# Side-chain requirements for a minibinder against a DUF1684 protein

The surface that the binder covers on its target, a DUF1684 domain-containing protein from Ignavibacteria, consists mostly of loops, with smaller contributions from strands and short helical segments. It mixes aromatic and aliphatic side chains with glycines and with charges of both signs.

Target sequence: MKIRMCLLFFSLIVISCGKNYTSEEKEYISKIEKHRQKNDDFMKNNPDSPFNFKGKVHFEPLKYYEPDPNFVFKSELYGYNKKDTIVIFGTKGEERKVVRYGYVKLNYKDDELRVNVYEGTSKSGEKYFSIWFTDKTTGEETYGVGRYIDFELNPDKDFIYTIDFNLAYNPYCAYSPDYSCAIPTKEDYIALAIEAGEKNFH

Starting binder sequence: NEEAEDRRRARTAIRLLLEQRTKEGHRLARETLAAADSDDAEERRAHLDEMERRLRDEGANLDDDGDDDPDLPPR

The predicted pose of the binder on its target:
Amino acid sequence: MKIRMCLLFFSLIVISCGKNYTSEEKEYISKIEKHRQKNDDFMKNNPDSPFNFKGKVHFEPLKYYEPDPNFVFKSELYGYNKKDTIVIFGTKGEERKVVRYGYVKLNYKDDELRVNVYEGTSKSGEKYFSIWFTDKTTGEETYGVGRYIDFELNPDKDFIYTIDFNLAYNPYCAYSPDYSCAIPTKEDYIALAIEAGEKNFH
Amino acid sequence: NEEAEDRRRARTAIRLLLEQRTKEGHRLARETLAAADSDDAEERRAHLDEMERRLRDEGANLDDDGDDDPDLPPR
Repeated sequence: MKIRMCLLFFSLIVISCGKNYTSEEKEYISKIEKHRQKNDDFMKNNPDSPFNFKGKVHFEPLKYYEPDPNFVFKSELYGYNKKDTIVIFGTKGEERKVVRYGYVKLNYKDDELRVNVYEGTSKSGEKYFSIWFTDKTTGEETYGVGRYIDFELNPDKDFIYTIDFNLAYNPYCAYSPDYSCAIPTKEDYIALAIEAGEKNFH
Repeated sequence: NEEAEDRRRARTAIRLLLEQRTKEGHRLARETLAAADSDDAEERRAHLDEMERRLRDEGANLDDDGDDDPDLPPR
């Protein structure tokens, strides 16, 4: 019995080393996995993806951290008294004028961190909003010049945004040398190891 | 000016290091980005000199500015 208890205890410890998620967290994780499946399908098959648009690039499923509900944050969008227009550069050297539109706040343990939200203008004149960041994983497990999160501005000034790092993704230049990608500024560094979202493709 | 040239050197090195598609290339690209953001011009240039030397030894063309830009999705 003692020997069987030791073996069972060892087996139970190994089997039970997984994380315990609530039902809501399990549903969220399933949504992230479905989203990732759809994104893999887009990358593989859509003619506009970085694997197809400028000639065929060998596709493999994208690599991710396991979904982690602890990297989902809630914040209002905070404004600056004066929105600065700044010049940033792409990996191919081009200049891009973007507006430092506002910021969101991350509350992680005892720290409150600011993350800028940028407004850019596409070549067709359409406005878009994005978060561009580097963190403590950058250049280790994640892309060497950072990752992106899409941001959709809501007209309700009291709107509570979800900032979800499980949705962080690599710039297209991570897959193809034919793309140029915004390089986050020094102010866009987040002093956390954000072990969520997309990992290095290569 | 010299600071602008240092930033241009950094961007070229970063692109070429990322295009190696290796773990070491990602790490060196991140280190080069951090060096470019440094206020210490001597340290910044020493890092850039070393990266350019490594890239040349590996056969990279440092004069290729990657100029063909078609397009630039925000991504």

The 75-residue minibinder meets this surface with two helices and a C-terminal loop. At the start, helix 1 lies against target Phe89, Thr91 and Lys92, helix 2 runs from target Gly139 to Lys186, and the tail reaches target Lys123, Tyr179 and Asp150. Each trial applies one or more edits to the best design so far, called the working design. All structures and binding effects described here are computed predictions, not experimental measurements.

## Trial 1: I14K

Owing to I14K, the complex is predicted to weaken greatly. Binder Ile14, in helix 1, only grazes target Val145, yet with lysine the binder cannot be placed reliably. A charge may be costly so near a nonpolar patch, although no dependable structure confirms this. Ile14 stays.

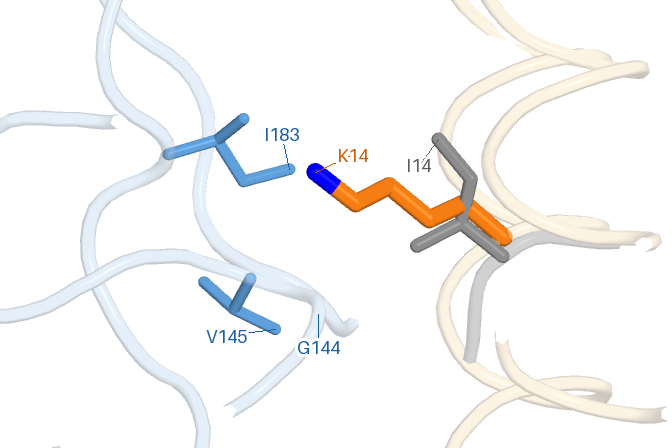
The I14K edit near target Gly144, Val145 and Ile183, with the old side chain in gray, the new one in orange and target residues in blue. In every panel, a dashed line is a polar contact in that particular model; the text counts only contacts that most of the models share.

## Trial 2: D69S+D71P

With D69S+D71P, the modelled interaction is about as strong as before. In the binder's tail, Ser69 gives up the salt bridge to target Lys123, while Pro71 makes only glancing contact, as the aspartate did. The binder shifts, and its Arg7 pairs with target Glu95, which may offset the loss. Neither edit is kept.

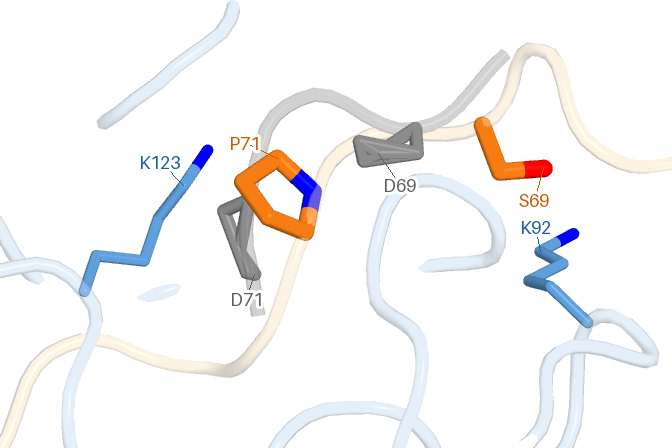
The D69S+D71P edits with target Lys92 and Lys123.

## Trial 3: H26L

Given H26L, predicted binding to the target drops sharply. Binder His26, in helix 2, rests against target Gly139, Tyr143 and Asn200, whereas the leucine variant has no trustworthy bound arrangement. A flat, polar ring plausibly suits this partly polar site better than a branched hydrocarbon. The edit is set aside.

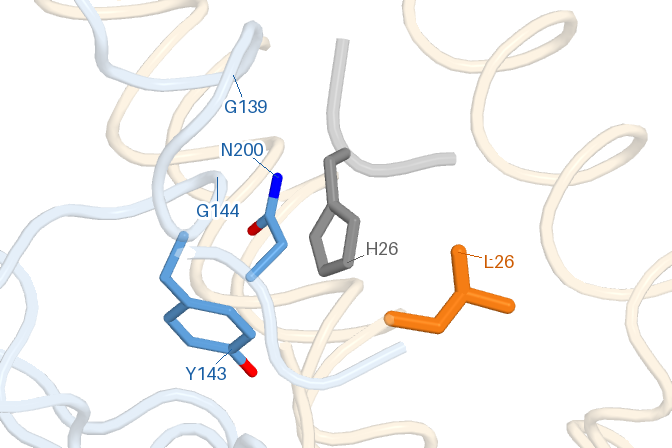
The H26L variant laid onto the earlier design's pose, with target Gly139, Tyr143, Gly144 and Asn200.

## Trial 4: L18A+H26N

Of the working design and the L18A+H26N variant, the better predicted binder is the working design, by far. Binder Leu18, in helix 1, covers target Tyr143, Gly144 and Val145, beside the site that binder His26 occupies. With both side chains shortened, the binder's placement becomes uncertain. Trial 3 casts suspicion on the loss of histidine, but this pair does not separate the two effects. Both edits are discarded.

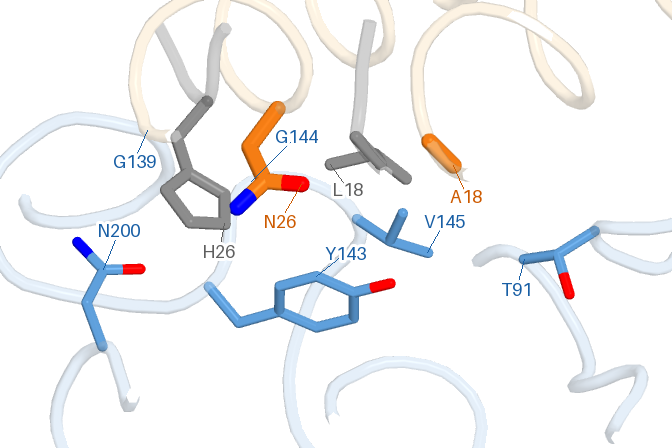
The L18A+H26N edits among target Thr91, Gly139, Tyr143, Gly144, Val145 and Asn200.

## Trial 5: D37G

In silico, the D37G variant's affinity improves over the working design. Binder Asp37, in helix 2, lies against target Lys186 and forms a backbone hydrogen bond with it, while glycine has no lasting contact. The binder repositions: its Arg7 gains a salt bridge to target Glu95 and its Arg11 a hydrogen bond to the target Gly93 backbone, as its Leu18 leaves target Tyr143 and Gly144. Releasing helix 2 may let helix 1 settle more favorably, though a similar shift brings no net gain in trial 2. D37G enters the working design.

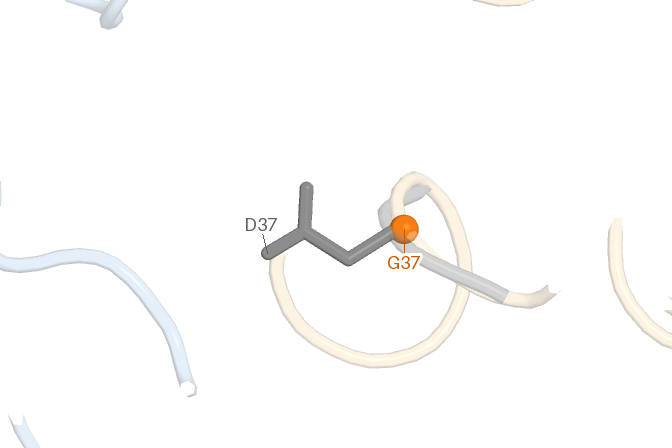
The D37G site, with the old binder laid onto the new pose and no target residue near enough to draw.

## Trial 6: P73S

For the binder carrying P73S, predicted association with the target is favored over the working design. In the tail, Pro73 sits against target Tyr172, Tyr179 and Cys181. Serine still touches target Cys181, and adds a hydrogen bond to the backbone of target Tyr172 and a backbone-to-backbone bond with target Ser180. Unlike proline, serine has a hydroxyl and an amide NH, which probably suit the exposed main chain here. P73S is carried forward alongside D37G.

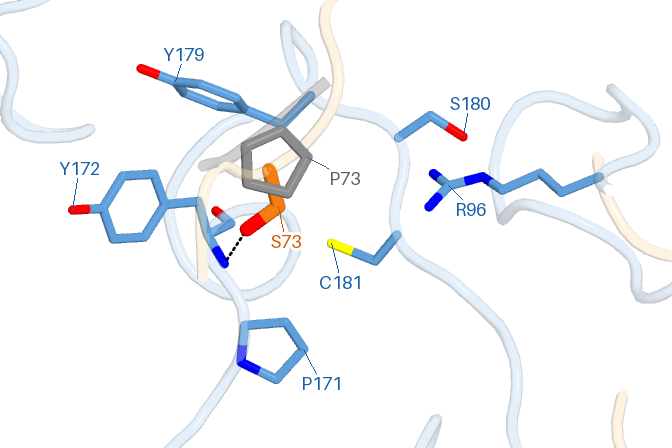
The P73S edit with target Tyr172, Tyr179, Ser180 and Cys181.

## Trial 7: D71T

With D71T, the complex is predicted to hold together much as before. Binder Asp71 forms a salt bridge with target Lys54. Threonine replaces it with a hydrogen bond, touches target Tyr179 and preserves the backbone pairing with target Ser180. A neutral polar group thus seems adequate here, but the working design retains Asp71.

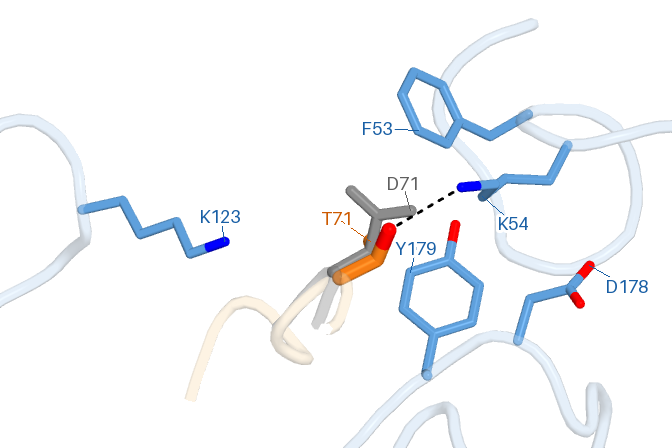
The D71T edit with target Phe53, Lys54, Lys123, Asp178 and Tyr179.

## Trial 8: R15Y

Under R15Y, the computed strength of the interaction is essentially undisturbed. At this helix 1 position, arginine and tyrosine both lie across target Lys92 and Gly93, suggesting that the site does not depend on a positive charge. A new salt bridge from binder Glu19 to target Lys92 brings no evident benefit. Arg15 remains.

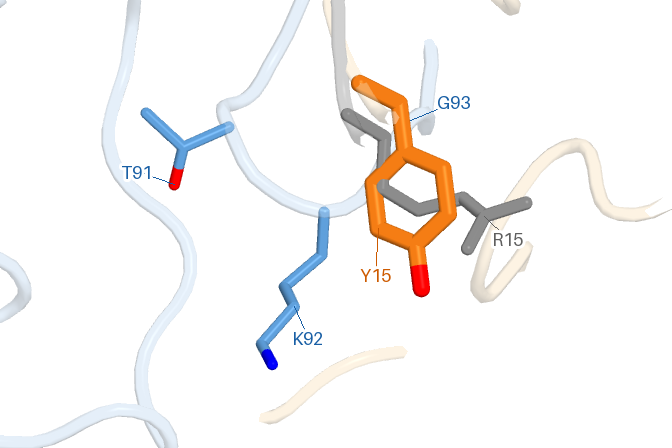
The R15Y edit beside target Thr91, Lys92 and Gly93.

## Trial 9: R11H

Binding to the target, given R11H, is expected to drop steeply. Binder Arg11 extends from helix 1 over target Phe89, donates a hydrogen bond to the target Gly93 backbone and pairs with target Glu95. Histidine touches target Phe89 and Ile183 but makes neither polar contact, and binder Arg7 loses its salt bridge too. The shorter, mostly neutral ring probably lacks the reach and charge this site favors. Arg11 is retained.

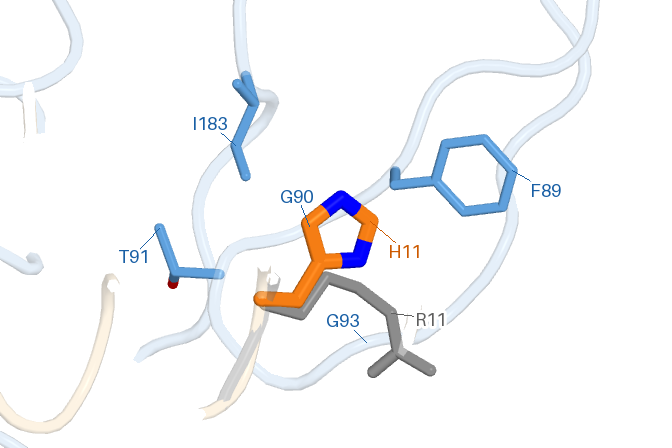
The R11H edit near target Phe89, Gly93 and Ile183, with the old binder laid onto the new pose.

## Trial 10: D69G

Between the working design and the D69G variant, the better modelled binder is the working design. Glycine removes the salt bridge to target Lys123, and neighboring binder Pro70 loses its backbone hydrogen bond to the same lysine. Since trial 2 gives up the salt bridge at no net cost, added flexibility in the tail may be part of the penalty. Asp69 stays.

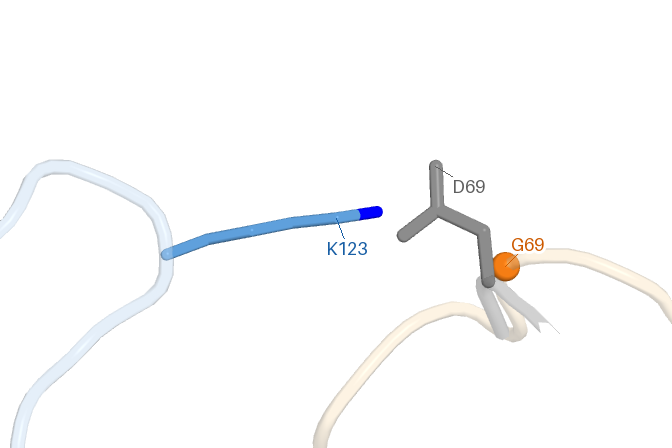
The D69G edit beside target Lys123.

## Trial 11: L18E+R75D

In silico, the L18E+R75D variant's affinity declines relative to the working design. Binder Glu18 keeps leucine's contact with target Thr91 but not with Val145. At the binder's C-terminus, Arg75 pairs with target Asp150 and rests on Tyr169, whereas aspartate turns to target Arg96, Tyr128, Ser130, Trp132 and Tyr148. The cost could come from placing a carboxylate near nonpolar surface, from redirecting the terminus, or from both. Neither edit is adopted.

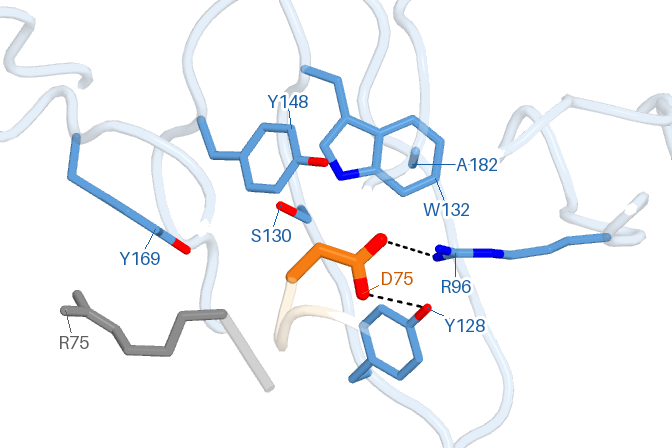
The R75D edit with target Arg96, Tyr128, Ser130, Trp132, Tyr148 and Tyr169.

## Trial 12: L72K

For the binder carrying L72K, computed association is on par with the working design. Binder Leu72 leans on target Arg96 and Lys123. Lysine stays against that arginine despite their like charges, while binder Asp69 and Pro70 lose their bonds to target Lys123. The contacts do not explain why this costs so little. Leu72 is kept.

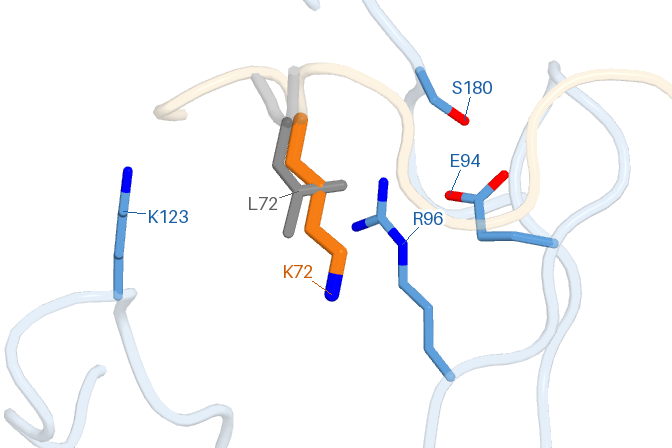
The L72K edit among target Glu94, Arg96, Lys123 and Ser180.

## Trial 13: R15P+L18Y

Owing to R15P+L18Y, the modelled complex weakens severely. Contacts change little: binder Pro15 still meets target Lys92 and Gly93, and binder Tyr18 adds target Ile183 to Thr91 and Val145. Proline may strain helix 1 by interrupting its backbone hydrogen bonds, or the tyrosine ring may crowd the interface, but neither edit is tested alone. Both are dropped.

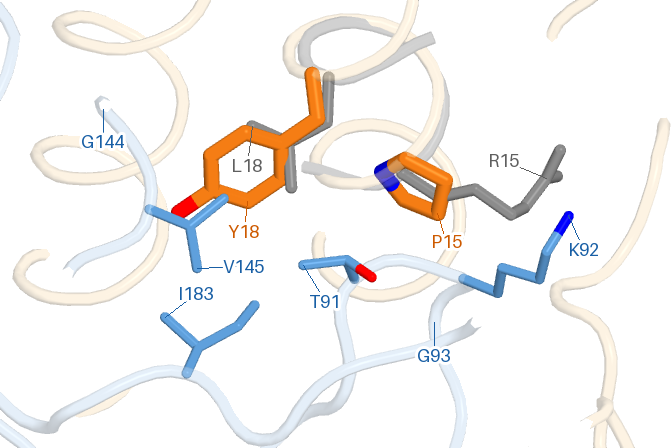
The R15P+L18Y edits with target Thr91, Lys92, Gly93, Val145 and Ile183.

## Trial 14: R21M

Due to R21M, the predicted interaction is undermined. Binder Arg21, in the loop between the helices, hydrogen-bonds to the backbone of target Ala174, while methionine finds no stable partner. Its inability to donate a side-chain hydrogen bond to this short target helix is a likely cause. The working design keeps Arg21.

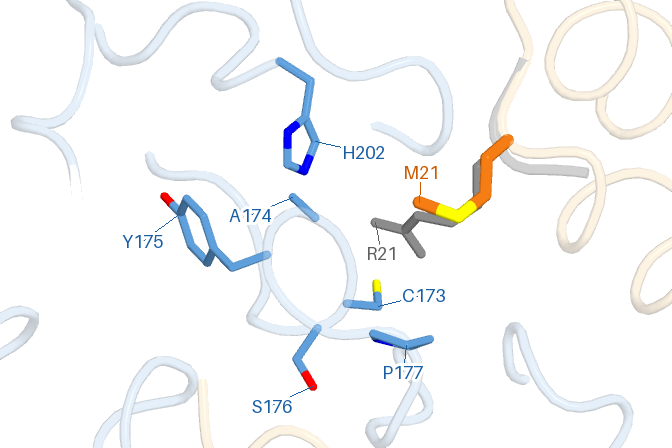
The R21M edit with target Cys173, Ala174, Pro177 and His202.

## Trial 15: R7L

Given R7L, computed binding drops by a wide margin. Leucine cannot replace the salt bridge from this helix 1 position to target Glu95 and makes no persistent contact. Binder Arg11 also loses its hold on target Gly93, which suggests that the two arginines, one helical turn apart, anchor the helix together. Arg7 stays.

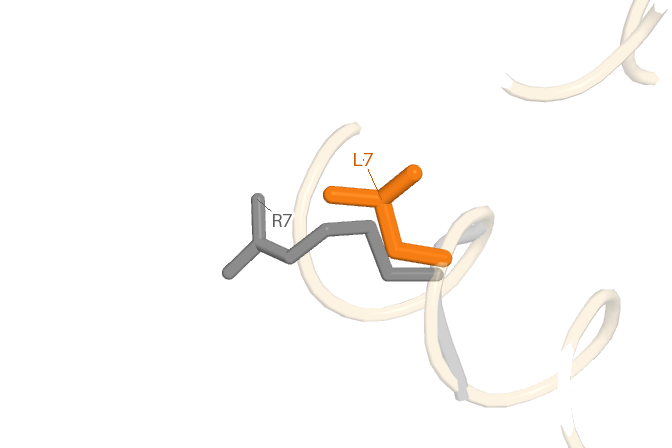
The R7L site, with the old binder laid onto the new pose and no target residue within drawing range.

## Trial 16: R11P+D69Y

Of the working design and the R11P+D69Y variant, the former is expected to bind much better. Binder Pro11 touches target Phe89 and Gly93 without arginine's polar bonds, and binder Tyr69 exchanges the salt bridge to target Lys123 for contact with target Lys92, Glu94 and Ser180. The binder moves, and its Arg7 parts from target Glu95. Losing Arg11 could account for much of the effect, as trial 9 suggests, although the tyrosine's share is unknown. The pair is set aside.

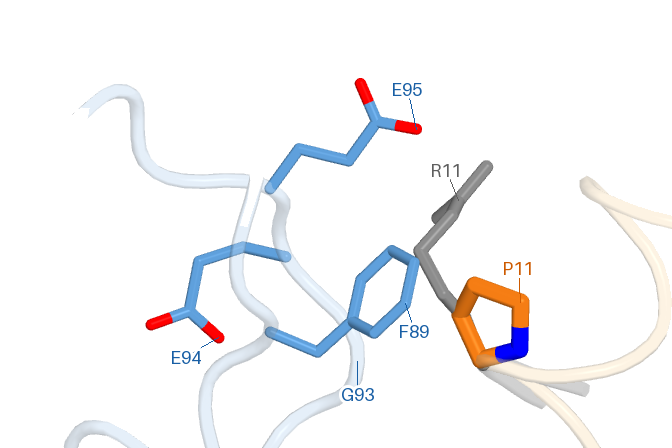
The R11P edit with target Phe89, Gly93, Glu94 and Glu95.

## Trial 17: L18A+L33V

In silico, the L18A+L33V variant's affinity improves over the working design. Binder Ala18 keeps target Thr91 and releases Val145, which binder His26 now touches. In helix 2, Val33 stays on target Phe89 and trades Thr185 for Ile183, while binder Lys23 and Ala34 reach target Gly139 and Lys186, respectively. Smaller side chains may let helix 2 seat more closely, though neither edit can be credited alone. The tolerance of Ala18 here also points toward H26N as the main liability in trial 4. Both edits are kept.

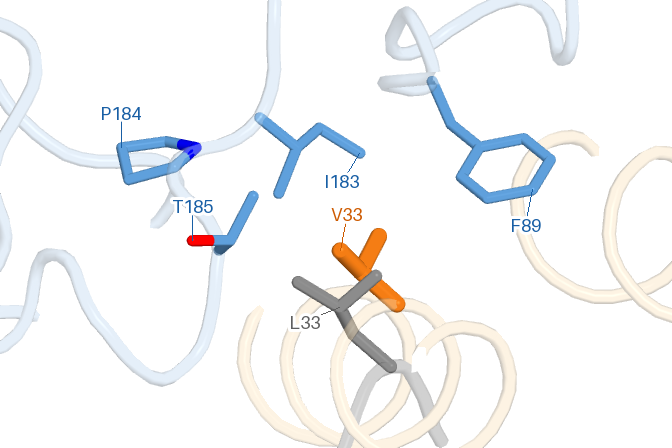
The L33V edit with target Phe89, Ile183, Pro184 and Thr185.

## The resulting design and the target's preferences

The best design of the series carries L18A+L33V+D37G+P73S. It is predicted to bind far better than the starting design, and its interface is modelled with confidence.

Final binder sequence: NEEAEDRRRARTAIRLLAEQRTKEGHRLARETVAAAGSDDAEERRAHLDEMERRLRDEGANLDDDGDDDPDLSPR

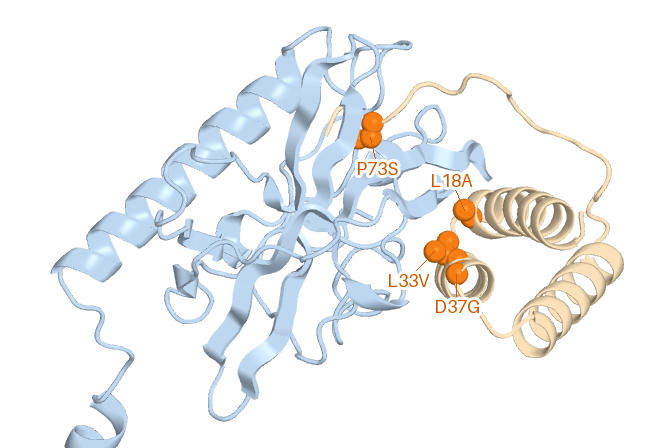
The whole final complex, with the target in pale blue, the binder in pale orange and side chains that differ from the start as orange spheres.

The predictions most strongly favor keeping arginines at binder positions 7 and 11, facing target Glu95, isoleucine at 14 against target Phe89, and histidine at 26 on the target loop from Tyr143 to Val145. They also favor side chains that donate hydrogen bonds to the target backbone between Tyr172 and Ala174, as binder Arg21 and Ser73 do. Compact residues are preferred at binder position 37 and, as a pair, at 18 and 33. In the tail, Asp69 opposite target Lys123 and Arg75 opposite target Asp150 are reasonable choices, on less clear-cut evidence.

Binder positions 15, 71 and 72 accept tyrosine, threonine and lysine, respectively, with little predicted change. The predictions disfavor lysine at 14, glycine at 69 and every tested replacement of Arg7, Arg11, Arg21 or His26. Proline in helix 1 and a bulky or acidic residue at 18 also look best avoided, although these appear only in paired edits.